# Sequence changes in a minibinder against an AsnC/Lrp ligand-binding domain

A phenylalanine marks the target strand against which this 78-residue minibinder was modelled, beside a helical face bearing tyrosines and an aspartate. The target was an AsnC/Lrp ligand-binding domain-containing transcription regulator from Gammaproteobacteria, possibly represented by one domain. All structures, and the effect of every change, were computed rather than measured.

Target sequence: MALLDGTKLNCGVTVFVSIRTNQHTAAWLKKFASVVTDFPEVVEFYRMSGETDYLLRVVVPDIAAYDNFYQRLIEAVDLSDVSSSFAMEQIKYTTSLPLNYA

Starting binder sequence: SRYFINITRRKRDGRLTHTARLRARRVTPEVRRAARQLRPILRRWIEREPGVRRVSVRRRETGTSLRLDLSAEFDDNQ

Initially, the binder's first strand paired with target Val82, Ser84 and Phe86, while its helix lay against target Leu4, Tyr66, Asp67, Tyr70 and Gln71. Each variant was compared with the working design, the best found up to that point. Below, residues belong to the binder unless assigned to the target.

## V52A

The V52A variant was predicted to bind more strongly than the starting sequence and became the working design. Neither side chain at this loop position made steady target contact. Arg9 gained packing against target Val82 and Arg10 lost its salt bridge to target Asp81, so any benefit was probably indirect.

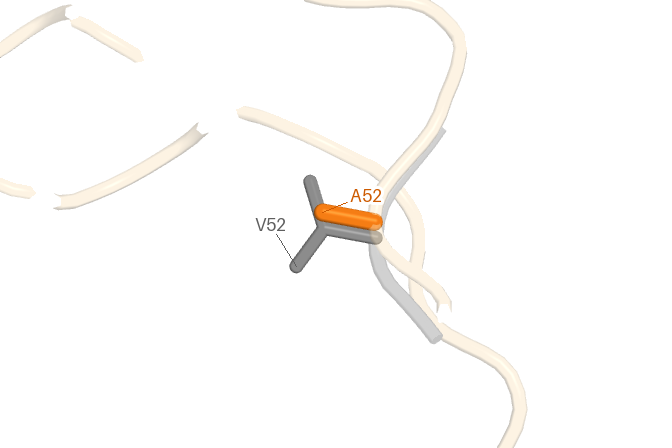
The V52A site, with no target residue near enough to draw; close-ups show old side chains in gray, new ones in orange and target residues in blue. Only one of the repeated predictions is pictured each time, with dashes for its possible hydrogen bonds; the description keeps to bonds found in a majority of the models.

## A34V/Q37L

The predicted effect of A34V/Q37L was stronger binding, and both changes were kept. On the helix, Ala34 and Gln37 had only grazed the target's N-terminus, whereas Val34 and Leu37 both packed against target Leu4. Leu38 also gained contact with target Ile63. Better burial of nonpolar surface plausibly helped, although the two contributions could not be separated.

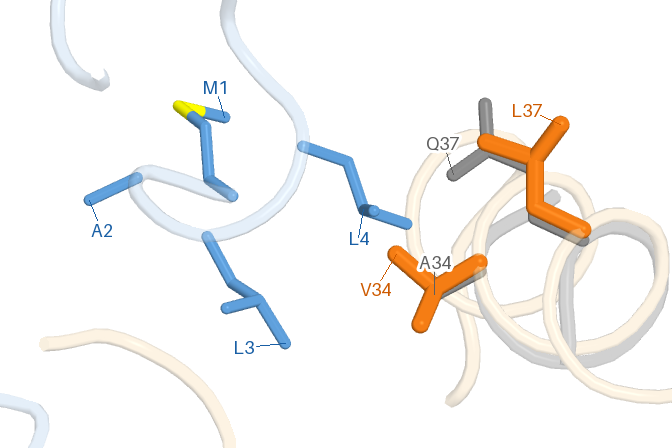
A34V and Q37L beside target Met1, Ala2, Leu3 and Leu4.

## E30V/V34I/I41N

When E30V/V34I/I41N was introduced, predicted binding was greatly weakened, and the variant was discarded. Of these helix residues, Glu30 had brushed target Met1, Val34 had contacted target Leu4, and Ile41 had rested against target Asp67. The variant could not be placed reliably on the target, leaving the responsible change unknown.

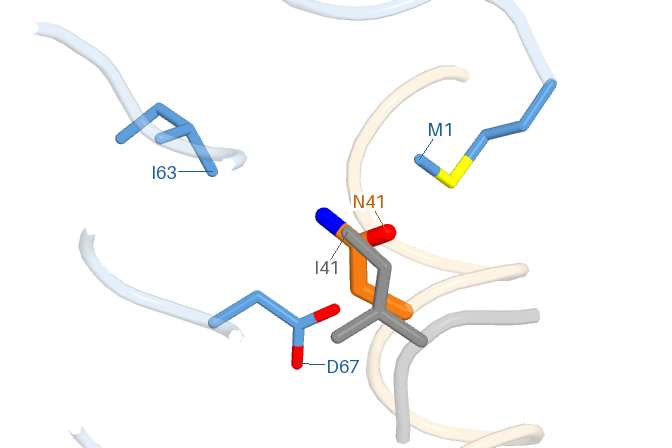
I41N with target Met1, Ile63 and Asp67.

## I7V

The I7V variant was expected to bind more weakly than the working design and was dropped. Valine preserved both the backbone hydrogen bond to target Ser84 and the packing against target Phe86. Being one carbon shorter, it may have filled the space beside that ring less completely.

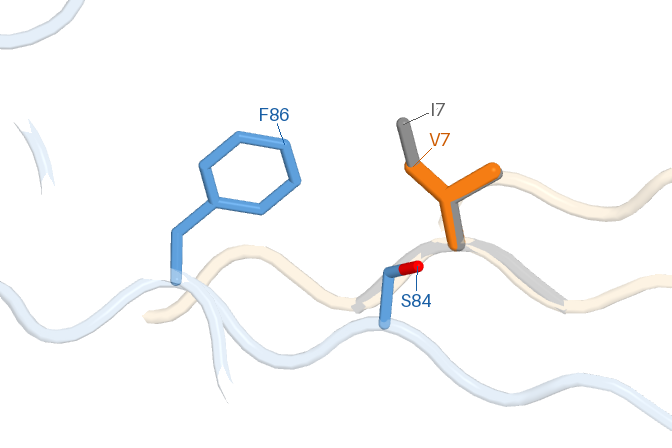
I7V with target Ser84 and Phe86.

## L16I/L37Q/S56R

The predicted effect of L16I/L37Q/S56R was weaker binding, so none was retained. Strand positions 16 and 56 made no steady target contact in either form. Gln37 lay against target Met1 instead of target Leu4, which Val34 also released, and His18 lost its hydrogen bond to target Tyr70. This was consistent with a nonpolar preference at position 37, without isolating it.

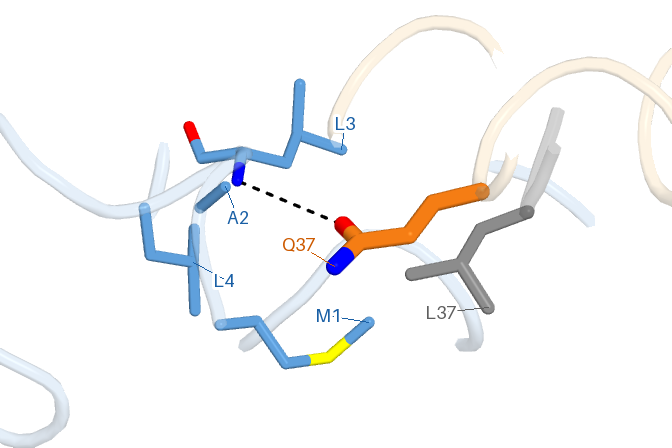
L37Q beside target Met1, Ala2, Leu3 and Leu4.

## H18Y/R36A/F74L

With H18Y/R36A/F74L, modelled binding improved, and all three were carried forward. On the second strand, His18 had both packed against and hydrogen-bonded to target Tyr70; Tyr18 kept only the packing in this model. Ile5 gained contact with target Met88. The larger ring may have suited its aromatic partner, but helix position 36 and loop position 74, though without steady target contact, could have contributed.

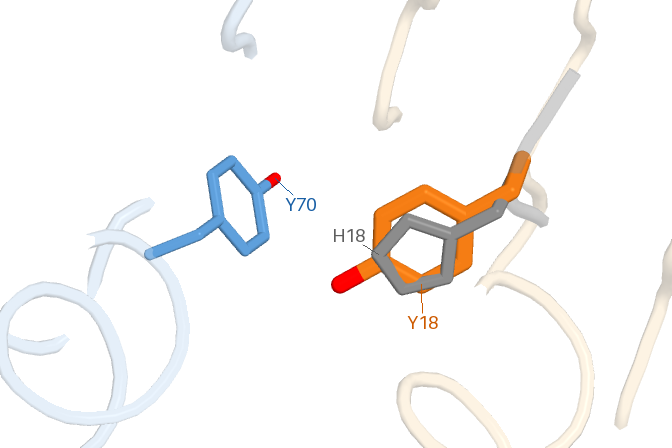
H18Y with target Tyr70.

## N6D/I41Y

The N6D/I41Y variant was predicted to bind less well and was set aside. Asn6 had hydrogen-bonded to target Ser83, Ser85 and the backbone of target Ser84. Aspartate, whose side chain cannot donate hydrogen bonds, kept only the bond to target Ser85. Tyr41 extended its packing from target Asp67 to target Ile63 and Ala64. The thinner polar network was a plausible cause, though the tyrosine might also have fitted poorly.

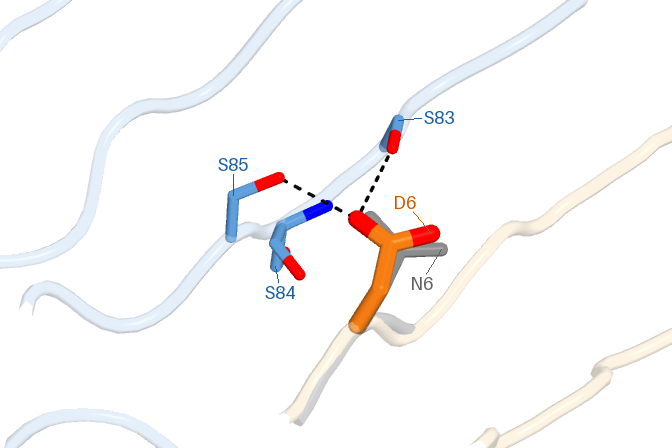
N6D with target Ser83, Ser84 and Ser85.

## Y18F

The computed effect of Y18F was weaker binding, and tyrosine was retained. Phenylalanine still packed against target Tyr70, but Arg9 and Lys11 lost packing against target Val82 and Ser80, respectively. Since only a hydroxyl had been removed, that group appeared useful, although it had shown no hydrogen bond to the target in the working design.

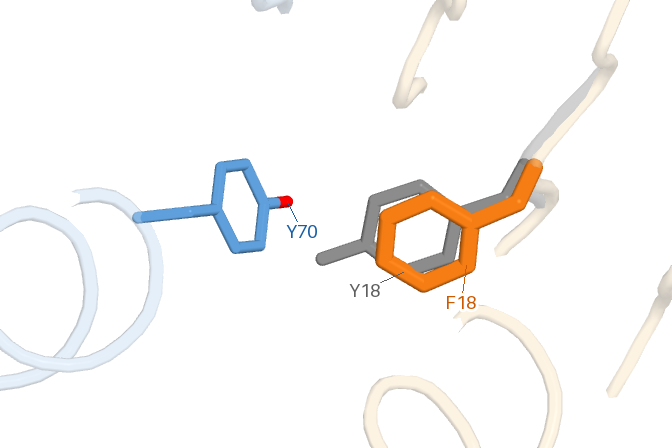
Y18F with target Tyr70.

## Y3M/E49W

Introducing Y3M/E49W greatly weakened predicted binding, and neither loop change was kept. Tyr3 had packed against target Met88, which methionine scarcely reached. Glu49 had grazed target Ile74, while tryptophan found no steady partner. Arg9 also lost packing against target Ile74 and Val82, and Lys11 its salt bridge to target Asp78, suggesting a disturbance along the strand that either change might have caused.

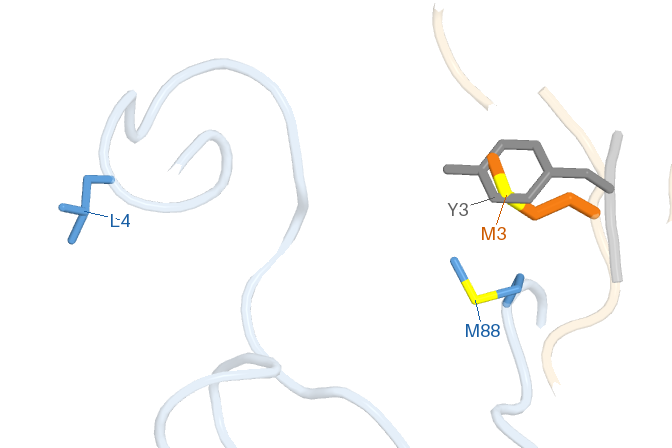
Y3M with target Leu4 and Met88.

## I5Y

The I5Y variant was expected to bind more weakly and was not adopted. Like isoleucine, tyrosine formed a backbone hydrogen bond with target Phe86 and packed against target Phe86 and Met88. The contacts therefore did not explain the decline; a bulky, partly polar ring may simply have suited this nonpolar patch less well.

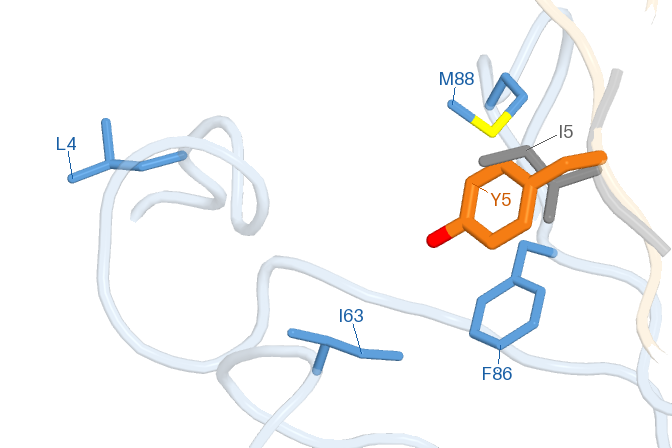
I5Y among target Leu4, Ile63, Phe86 and Met88.

## F4A

F4A was predicted to make binding neither stronger nor weaker, and the working design stood. Neither residue made steady target contact. Side chains alternate between the faces of a strand, so position 4 presumably pointed away from the patch engaged by Ile5 and Ile7.

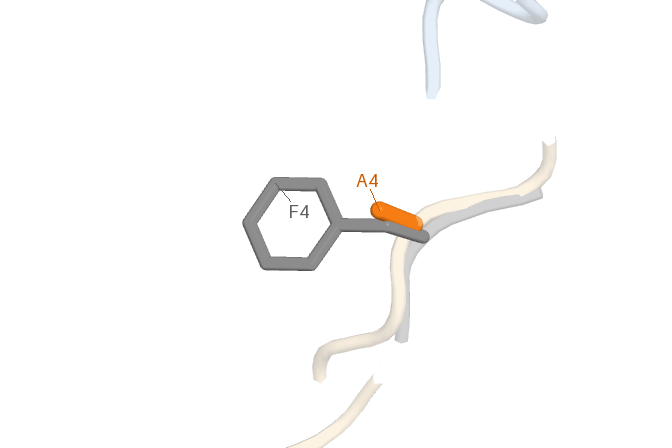
The F4A site, with no target residue near enough to draw.

## R2N

When R2N was introduced, computed binding was essentially unchanged, and the change was not kept. Asparagine gave up the salt bridge from this loop position to target Glu89, and Arg12 lost its own to target Asp81. Such ion pairs may contribute little when water competes for the charges.

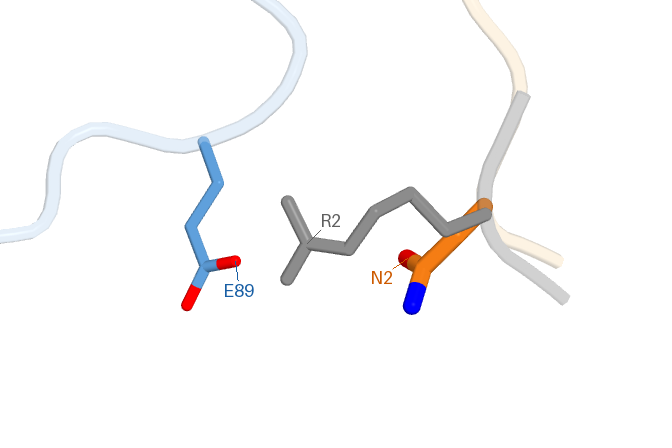
R2N with target Glu89.

## W45S

The W45S variant was predicted to bind far more weakly and was discarded. From the helix, Trp45 had packed against target Tyr66, Asp67 and Tyr70 while hydrogen-bonding to target Asp67. Serine hydrogen-bonded to target Asp67 and Gln71 but provided none of that packing. The broad indole surface thus appeared to matter more than additional polar contacts.

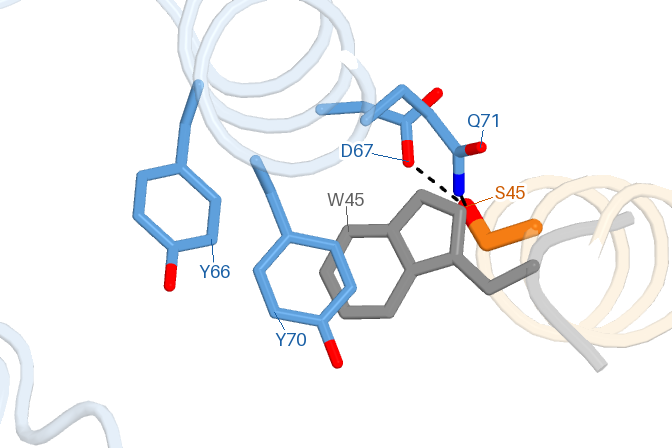
W45S with target Tyr66, Asp67, Tyr70 and Gln71.

## R2N/R33A/S56R

The expected effect of R2N/R33A/S56R was binding of about the same strength, so the working design remained. Asn2 again lacked the salt bridge to target Glu89. Ala33 on the helix brushed target Leu4, where arginine had made no steady contact, and position 56 still had no partner. Tolerance of S56R here suggested that it had not driven the decline of L16I/L37Q/S56R.

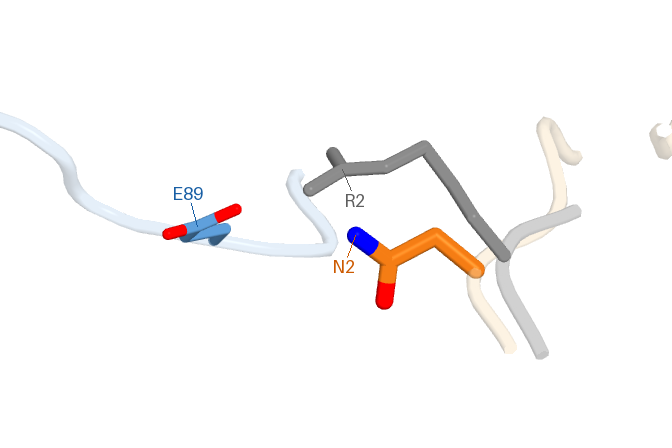
R2N, from the combined variant, with target Glu89.

## R44P

With R44P, modelled binding was greatly weakened, and arginine was retained. Proline removed the salt bridge to target Asp67 and made no steady contact itself, while Leu38 lost target Ile63. Because proline lacks the backbone amide hydrogen needed within a helix, distortion beside Trp45 may have mattered as much as the missing charge.

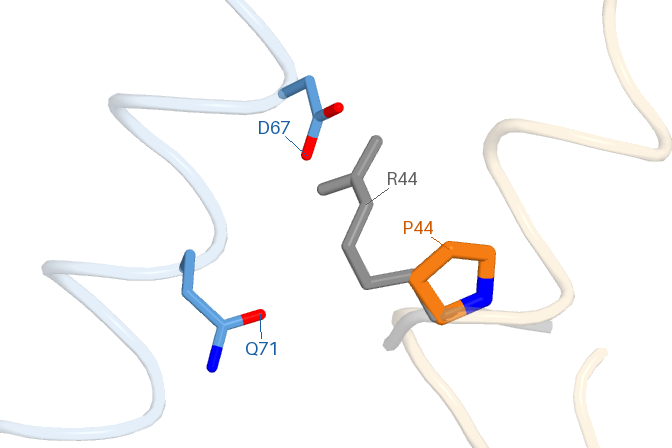
R44P with target Asp67 and Gln71.

## D13P/L42V/E47R

The D13P/L42V/E47R variant was predicted to bind more strongly and became the working design. Neither loop position 13 nor helix positions 42 and 47 made steady target contact before or after, and Thr8 lost packing against target Ser83. The contacts left the gain unexplained, though proline may have stiffened the loop.

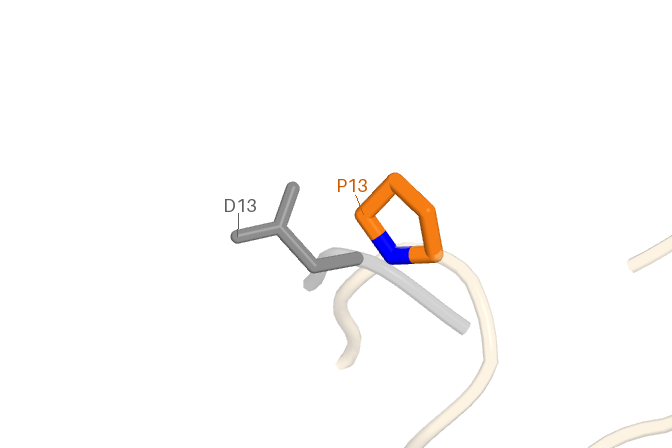
The D13P site, with no target residue near enough to draw.

## The final design and the target's preferences

That variant was the best overall, combining V52A, A34V/Q37L, H18Y/R36A/F74L and D13P/L42V/E47R. Its interface was modelled with confidence, and its predicted binding far exceeded that of the starting sequence.

Final binder sequence: SRYFINITRRKRPGRLTYTARLRARRVTPEVRRVAALLRPIVRRWIRREPGARRVSVRRRETGTSLRLDLSAELDDNQ

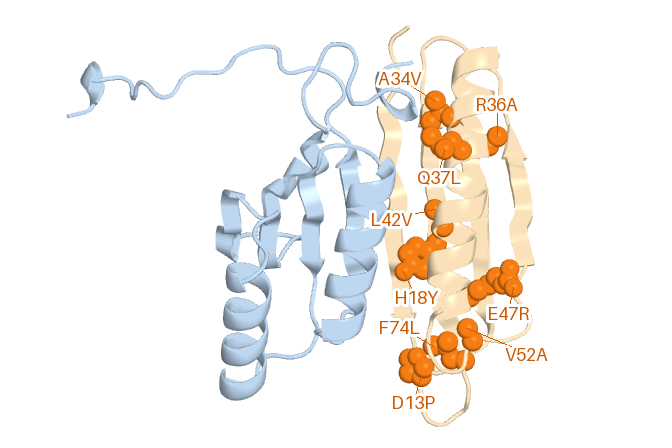
The final complex, with the target in pale blue, the binder in pale orange and side chains differing from the start as orange spheres.

The predictions favored a binder strand paired with the target from Ser80 to Phe86. Isoleucines at positions 5 and 7 covered target Phe86, with Ile5 and Tyr3 meeting target Met88. Asn6 supplied an amide for the target serines, Arg9 lay against target Ile74 and Val82, and Lys11 and Arg12 paired with target Asp78 and Asp81. Tyrosine was preferred at position 18, where it both packed against and hydrogen-bonded to target Tyr70 in the final model.

On the helix, the models favored a large aromatic at position 45 against target Tyr66 and Tyr70, Arg44 opposite target Asp67, and aliphatic residues at 37, 38 and 41 against target Leu4 and Ile63. Positions 2 and 4 appeared tolerant. The predictions argued most strongly against serine at 45 and proline at 44, and also against shortening Ile7, placing tyrosine at 5 or removing the hydroxyl of Tyr18.